The target is a LexA repressor DNA-binding domain-containing protein.

Target sequence: MKNNNPRPVAQRCEVFQNVFDILLFAGHATKPFTSHDIQECVMDASINTIQNYLADLKERGYIEKDSNRTYVATQFTKDLLNVEGKIKP

Starting minibinder: SRIEKILKRVNGLDRERILALKEGLMPLIASSGKPDEEEVKKIVDSIFGVDAEERVKKIYELVNFILEDN

Predicted complex (target, then binder):
Amino acid sequence: MKNNNPRPVAQRCEVFQNVFDILLFAGHATKPFTSHDIQECVMDASINTIQNYLADLKERGYIEKDSNRTYVATQFTKDLLNVEGKIKP
Amino acid sequence: SRIEKILKRVNGLDRERILALKEGLMPLIASSGKPDEEEVKKIVDSIFGVDAEERVKKIYELVNFILEDN
């Protein structure tokens, strides 16, 4: 019942910004990436925080494990961002 | 600068559309209301054209993920 309360605006915006930027990086990555790659290139956060983002994105089908510590974007994410250029201007 | 590193890997036409998508969705995320699929569709269609129906659904799922997991 309490789970229906609105979430704070600042939290929603922060999460959206981080998620969008991770997916943008992942969709355009030329090789499998790690949480350290996200820390270096995408967001200034602890590795633990970044790993939580990646776990959530993996569970939802946006990224998938490539090896023990590496990820790649799924086709769902590439389609979402038009990475392959299927829709031309 | 962080977003700039990412965008250097994206060609110029796709960069403009990606930035427009992010900028267009942010007000929906920031508003006190929960956007519906039609609000998302309007933004996505303005950027990628009306033939992007499957993309609208994928982006609406992303918006829902953000709003439900916060």

Every structure here, and every gain, loss or tie, is computed rather than measured.

## Candidate 1

Tighter or looser binding after Ile18→Val and Asp69→Asn? Neither, really, the prediction says. In the binder's second helix, the smaller valine still reaches the target's Phe20 and Leu24. Near the binder's tail, Asn69 gives up aspartate's salt bridge to target Arg60. Either both changes matter little or they cancel, and the starting design remains the incumbent.

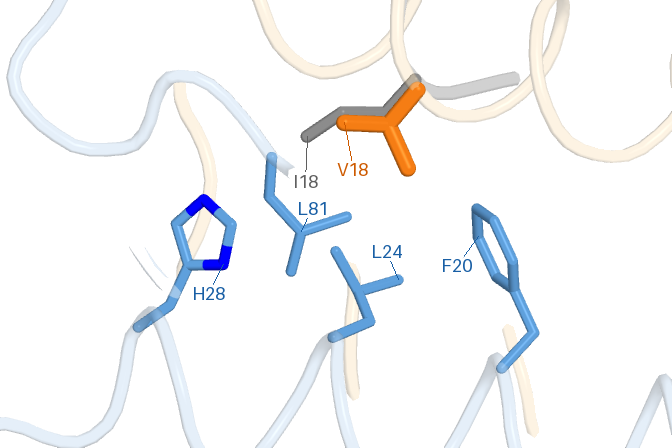
Ile18→Val beside target Phe20, Leu24, His28 and Leu81, with the old side chain gray, the new one orange and target residues blue. In every panel, a dashed line is a polar contact in that particular model; some don't hold up in repeat predictions, and the text doesn't count them.

## Candidate 2

Can you tell me whether the Lys22→Tyr, Leu62→Phe variant binds less or more avidly than the incumbent? More avidly, by prediction, and it becomes the incumbent.

In the binder's fourth helix, Leu62 touches the target's Leu23, Tyr62 and Leu80. Phenylalanine keeps these neighbours and extends to target Phe16, Val19 and Phe20, though a backbone hydrogen bond goes. In the second helix, Tyr22 trades lysine's hydrogen bond to target Gln17 and salt bridge to Asp21 for a ring lying against Phe16, Gln17 and Phe20. Both rings probably cover this hydrophobic patch better, but we cannot divide the credit.

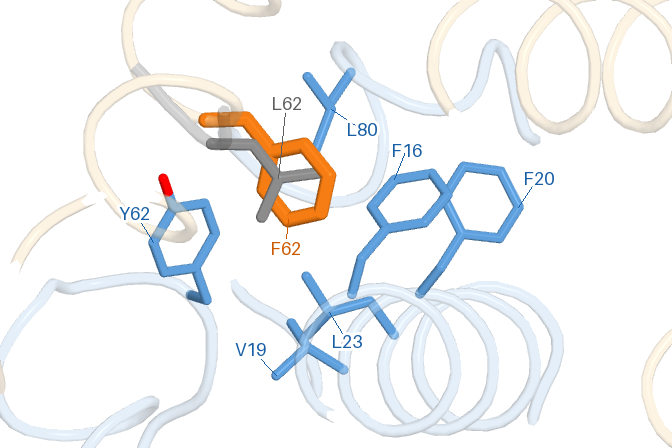
Leu62→Phe among target Phe16, Val19, Phe20, Leu23, Tyr62 and Leu80.

## Candidate 3

Does Val10→Phe strengthen the binder's hold on the target? Yes, it strengthens predicted binding, and the mutation is carried forward. From the loop after the first helix, valine reaches only the target's His28, whereas phenylalanine also meets Phe25. The binder's Leu13 now settles against that histidine too. The added aromatic packing seems to outweigh a salt bridge lost between binder Lys58 and target Asp79.

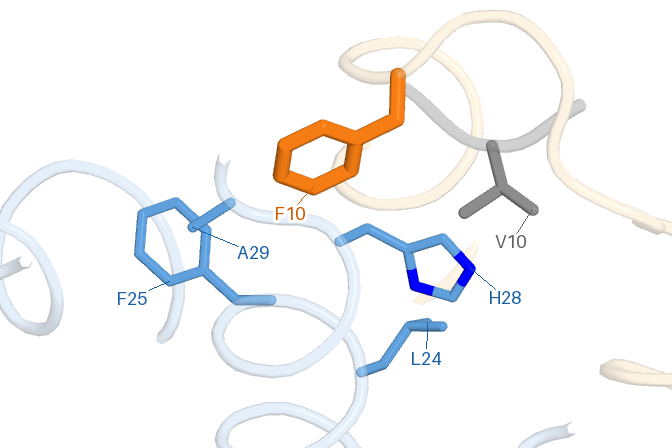
Val10→Phe near target Leu24, Phe25, His28 and Ala29, with the old binder laid onto the new pose.

## Candidate 4

Where would you file Ile6→Met: stronger binder, weaker binder or no change? Weaker binder, as modelled, so Ile6 stays. This first-helix isoleucine rests against the target's Asp21, Leu24 and Val42, and methionine exchanges Leu24 for Phe25. Binder Ile3 also loses touch with target Leu24, and binder Arg2 loses a hydrogen bond to the backbone of target Val42. The branched side chain may seat this helix better than flexible methionine does.

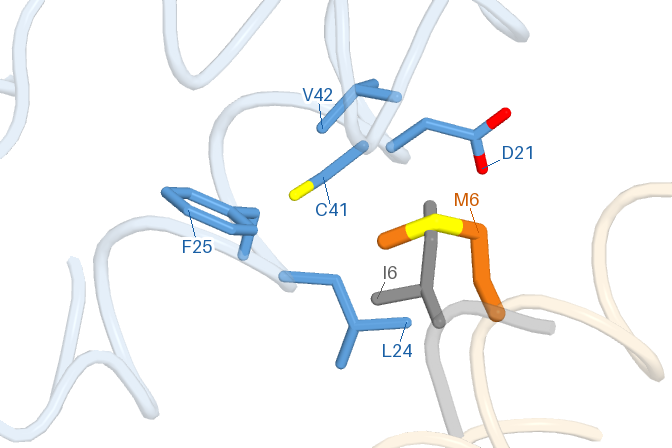
Ile6→Met with target Asp21, Leu24, Phe25, Cys41 and Val42.

## Candidate 5

For binding, is Arg2→Gln with Lys5→Arg an upgrade or a downgrade? A predicted downgrade, and neither is kept. At the start of the first helix, Arg2 forms a salt bridge with target Asp21 and hydrogen bonds with Asn18 and the backbones of Gln17 and Val42. Of these bonds, glutamine retains only the last. Binder position 5 has no lasting contact with the target before or after. The lost bonds are tempting to blame, but a paired change cannot establish that.

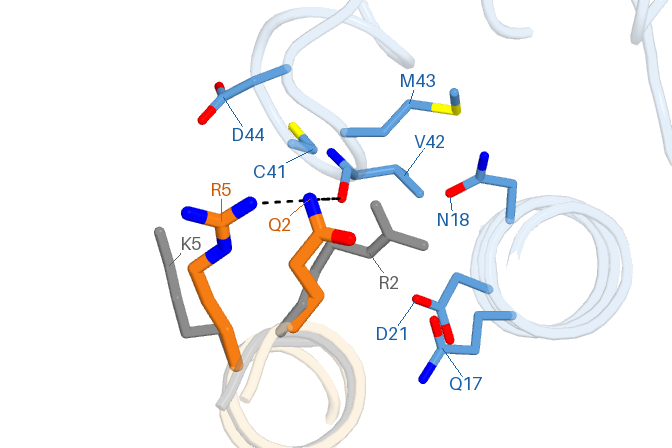
Arg2→Gln and Lys5→Arg, with target residues including Gln17, Asn18, Asp21 and Val42.

## Candidate 6

Would one anticipate the Leu13→Phe, Leu21→Ile variant to bind less well than the incumbent? Yes, weaker binding is predicted, and the incumbent stands. In the binder's loop, Phe13 fails to maintain leucine's contact with target His28. In the second helix, Ile21 only grazes target Phe20, where leucine sits snugly. Both replacements are still hydrophobic, so shape is the likelier problem, at either site or both.

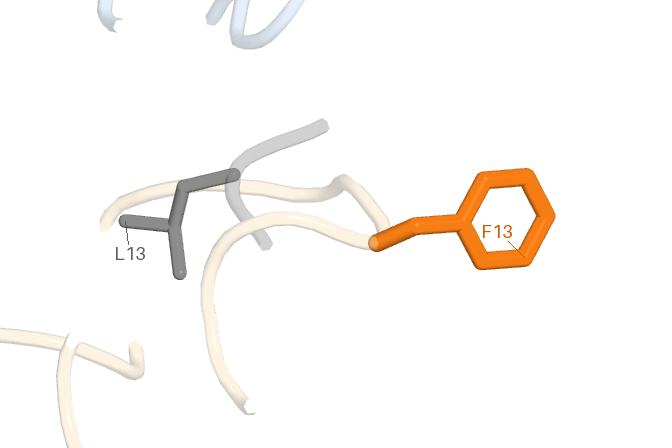
Leu13→Phe, with the old binder laid onto the new pose and no target residue close enough to draw.

## Candidate 7

Tighter or looser after Arg9→Lys and Phe62→Arg? Far looser, by prediction, so both are dropped. In the incumbent, first-helix Arg9 leans on target Cys41, and Phe62 sits in the hydrophobic patch around target Phe16, Phe20 and Leu23. The variant cannot be placed reliably on the target, leaving no new contacts to read. Burying a charge in that patch is the probable cause, although Lys9 may contribute.

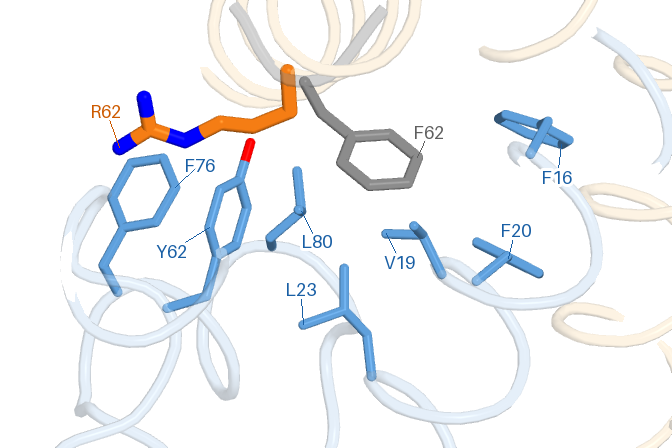
Phe62→Arg with target Phe16, Val19, Phe20, Leu23, Tyr62, Phe76 and Leu80.

## Candidate 8

May I ask whether Leu13→Val with Asp69→Leu binds less or more avidly than the incumbent? More avidly, as computed, and this pair is carried forward. Binder Asp69, which in the incumbent touches target Lys2, gives way to a leucine lying against target Val15 and Asp56. Binder Val13 preserves the loop's contact with target His28.

A nonpolar tail residue plausibly extends the buried surface, even as backbone hydrogen bonds from binder Ile66 and Glu68 to target Arg7 disappear. The valine's share remains unknown.

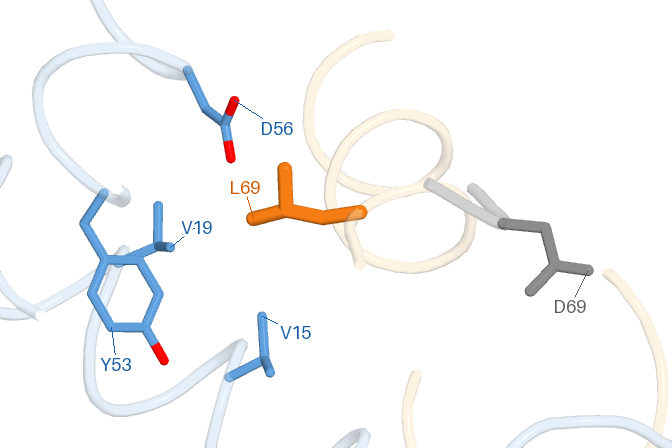
Asp69→Leu near target Val15, Val19, Tyr53 and Asp56, with the old binder laid onto the new pose.

## Candidate 9

Does Arg2→Leu strengthen the binder's grip? No, predicted binding gets weaker, and Arg2 stays. Leucine merely brushes the target's Asp21 and Val42, and its side chain can replace neither the salt bridge to Asp21 nor the hydrogen bonds to Gln17, Asn18 and Val42. This polar edge of the site seems poorly suited to a plain hydrocarbon.

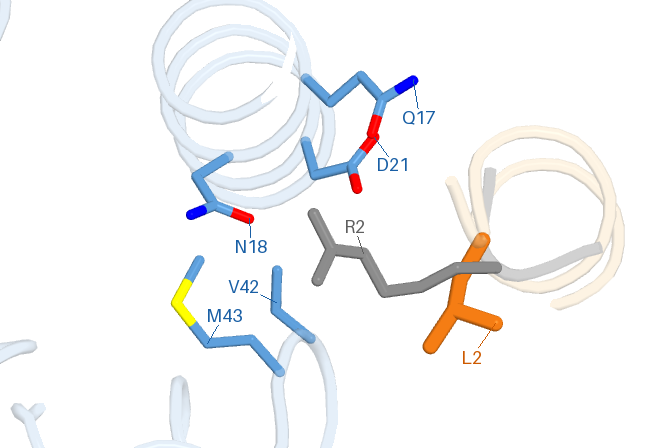
Arg2→Leu beside target Gln17, Asn18, Asp21, Val42 and Met43.

## Candidate 10

Which bin takes Glu68→Arg: stronger, weaker or no change? No real change is predicted, and the incumbent remains. At the end of the fourth helix, Glu68 forms a salt bridge with target Arg60, while arginine finds no steady partner. That bridge apparently adds little, perhaps because water competes well for charges at the rim of an interface.

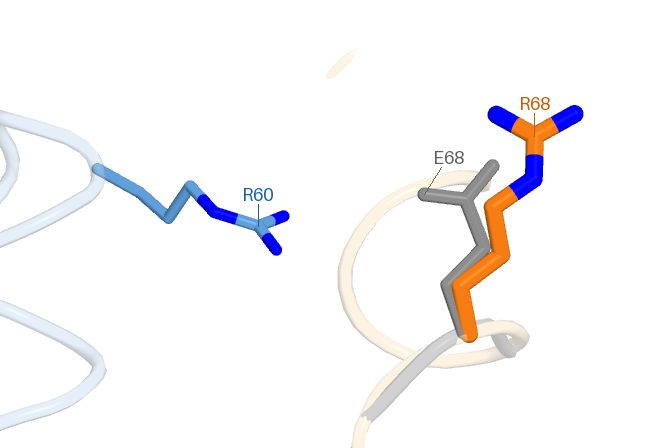
Glu68→Arg with target Arg60.

## Candidate 11

Is Leu25→Tyr with Glu68→Ile an upgrade or a downgrade? A large downgrade in predicted binding, and neither is kept. In the second helix, Tyr25 touches target Phe16 just as leucine does, while binder Ile68 loses the salt bridge to target Arg60. Binder Ser31 also loses its backbone hydrogen bond to target Arg12.

Since the previous candidate sheds the same salt bridge harmlessly, suspicion falls on tyrosine's bulk and hydroxyl in a hydrophobic spot. The contacts alone do not explain so large a drop.

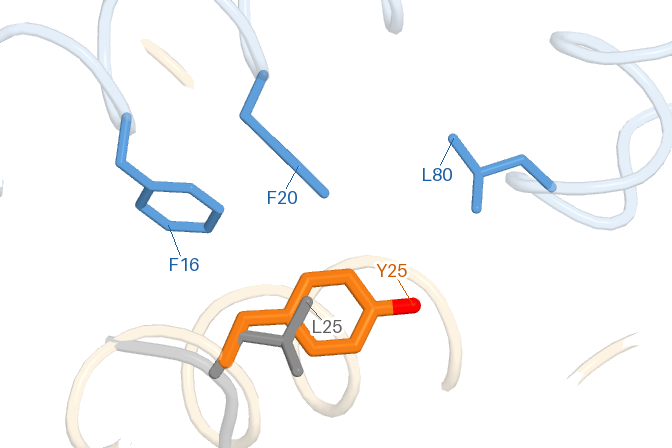
Leu25→Tyr near target Phe16, Phe20 and Leu80.

## Candidate 12

Would one expect Arg2→Gln alone to bind less well than the incumbent? No, comparable binding is predicted, and the incumbent stays. Arginine's network goes, but the backbone of binder Gln2 and its neighbour Ser1 both hydrogen-bond to target Asp21. These bonds, absent with leucine, may compensate.

So arginine is replaceable here. The loss in candidate 5 could instead reflect Lys5→Arg, the pairing or the earlier incumbent.

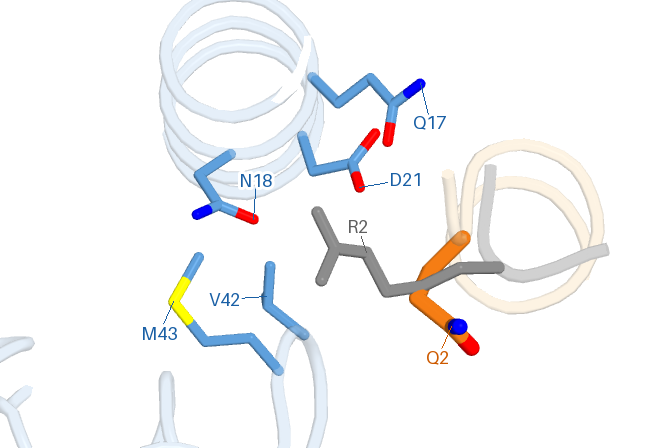
Arg2→Gln beside target Gln17, Asn18, Asp21, Val42 and Met43.

## Candidate 13

Tighter or looser with Leu67→Met? Neither, really, as modelled, so Leu67 is retained. Late in the fourth helix, leucine scarcely reaches target Arg12, while the longer methionine lies against it. Extra contact with a flexible, charged side chain probably buys little.

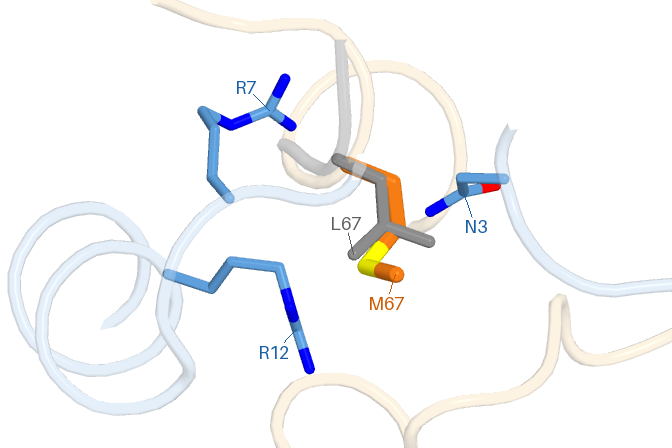
Leu67→Met with target Asn3, Arg7 and Arg12.

## Candidate 14

Would you say the Phe48→His, Phe62→Leu variant binds less or more avidly than the incumbent? Far less avidly, by prediction, and both phenylalanines stay. Back at binder position 62, leucine no longer reaches the target's Phe16, Val19 and Phe20. In the third helix, His48 touches target Ile87 instead of Asn82, and binder Arg55 loses its hydrogen bonds to target Asp79 and Asn82. This fits a need for the ring at 62, though the disturbance around 48 may matter too.

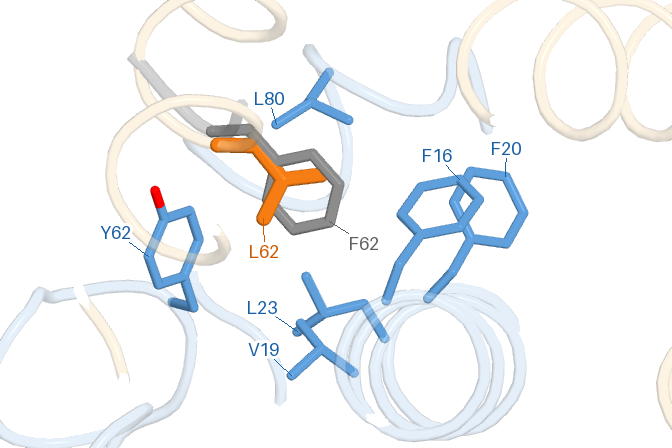
Phe62→Leu among target Phe16, Val19, Phe20, Leu23, Tyr62 and Leu80.

## Candidate 15

Does Ser31→Thr strengthen the hold on the target? No, computed binding stays roughly where it was, and so does the incumbent. In the loop after the second helix, serine's backbone hydrogen-bonds to target Arg12, which threonine only skims. The bond may be dispensable because the backbones of binder Ile29 and Ala30 engage the same arginine.

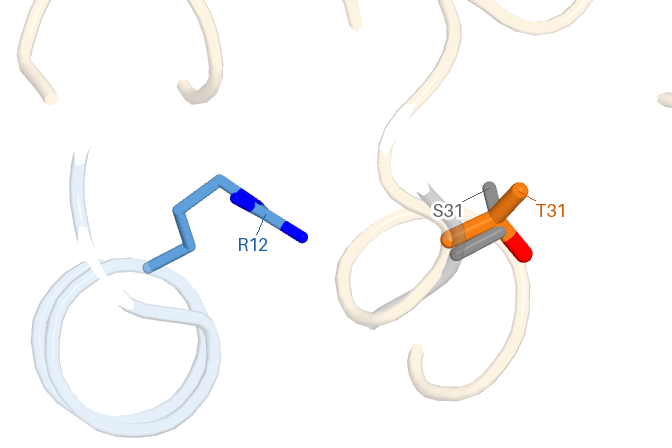
Ser31→Thr beside target Arg12.

## Candidate 16

How would you sort Ile29→Val: stronger, weaker or no change? Essentially no change is predicted, and Ile29 stays. Near the end of the second helix, valine keeps both the backbone hydrogen bond to target Arg12 and the packing against Arg12 and Phe16. Isoleucine's extra carbon appears to add little.

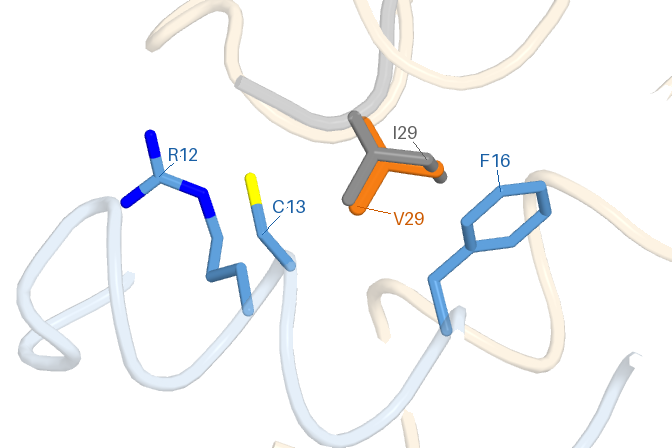
Ile29→Val with target Arg12, Cys13 and Phe16.

## What the target wants

The best design carries Val10→Phe, Leu13→Val, Lys22→Tyr, Leu62→Phe and Asp69→Leu, and is predicted to bind far better than the start.

Its sequence: SRIEKILKRFNGVDRERILALYEGLMPLIASSGKPDEEEVKKIVDSIFGVDAEERVKKIYEFVNFILELN

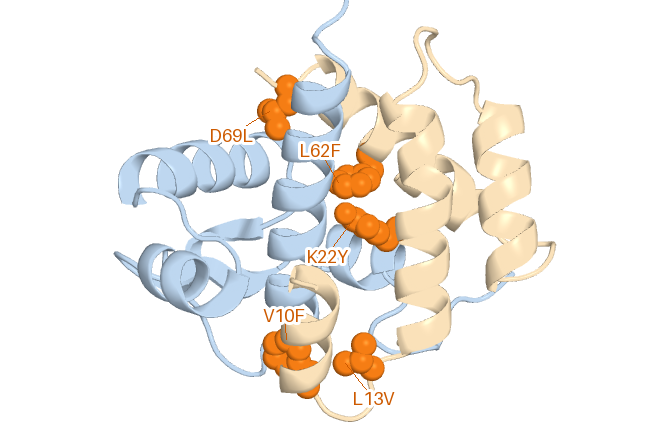
The whole final complex, target pale blue and binder pale orange, with side chains that differ from the start as orange spheres.

The predictions favor hydrophobic cover for the target's helical face running from Val15 through Phe16 and Phe20 to Phe25. That means aromatic rings at binder positions 10, 22 and 62, with aliphatic side chains at 6, 13, 21, 25 and 69. Among the gains, only Phe10 is demonstrated on its own. At the edge by target Asp21, they favor a polar residue at binder position 2, arginine or glutamine, over leucine.

Binder positions 29, 31, 67 and 68 tolerate the single mutations tried, without benefit. The predictions argue against methionine at 6 and, on the evidence of paired mutations, against bulky rings at 13 or 25 and a charged or smaller side chain in place of the binder's Phe62.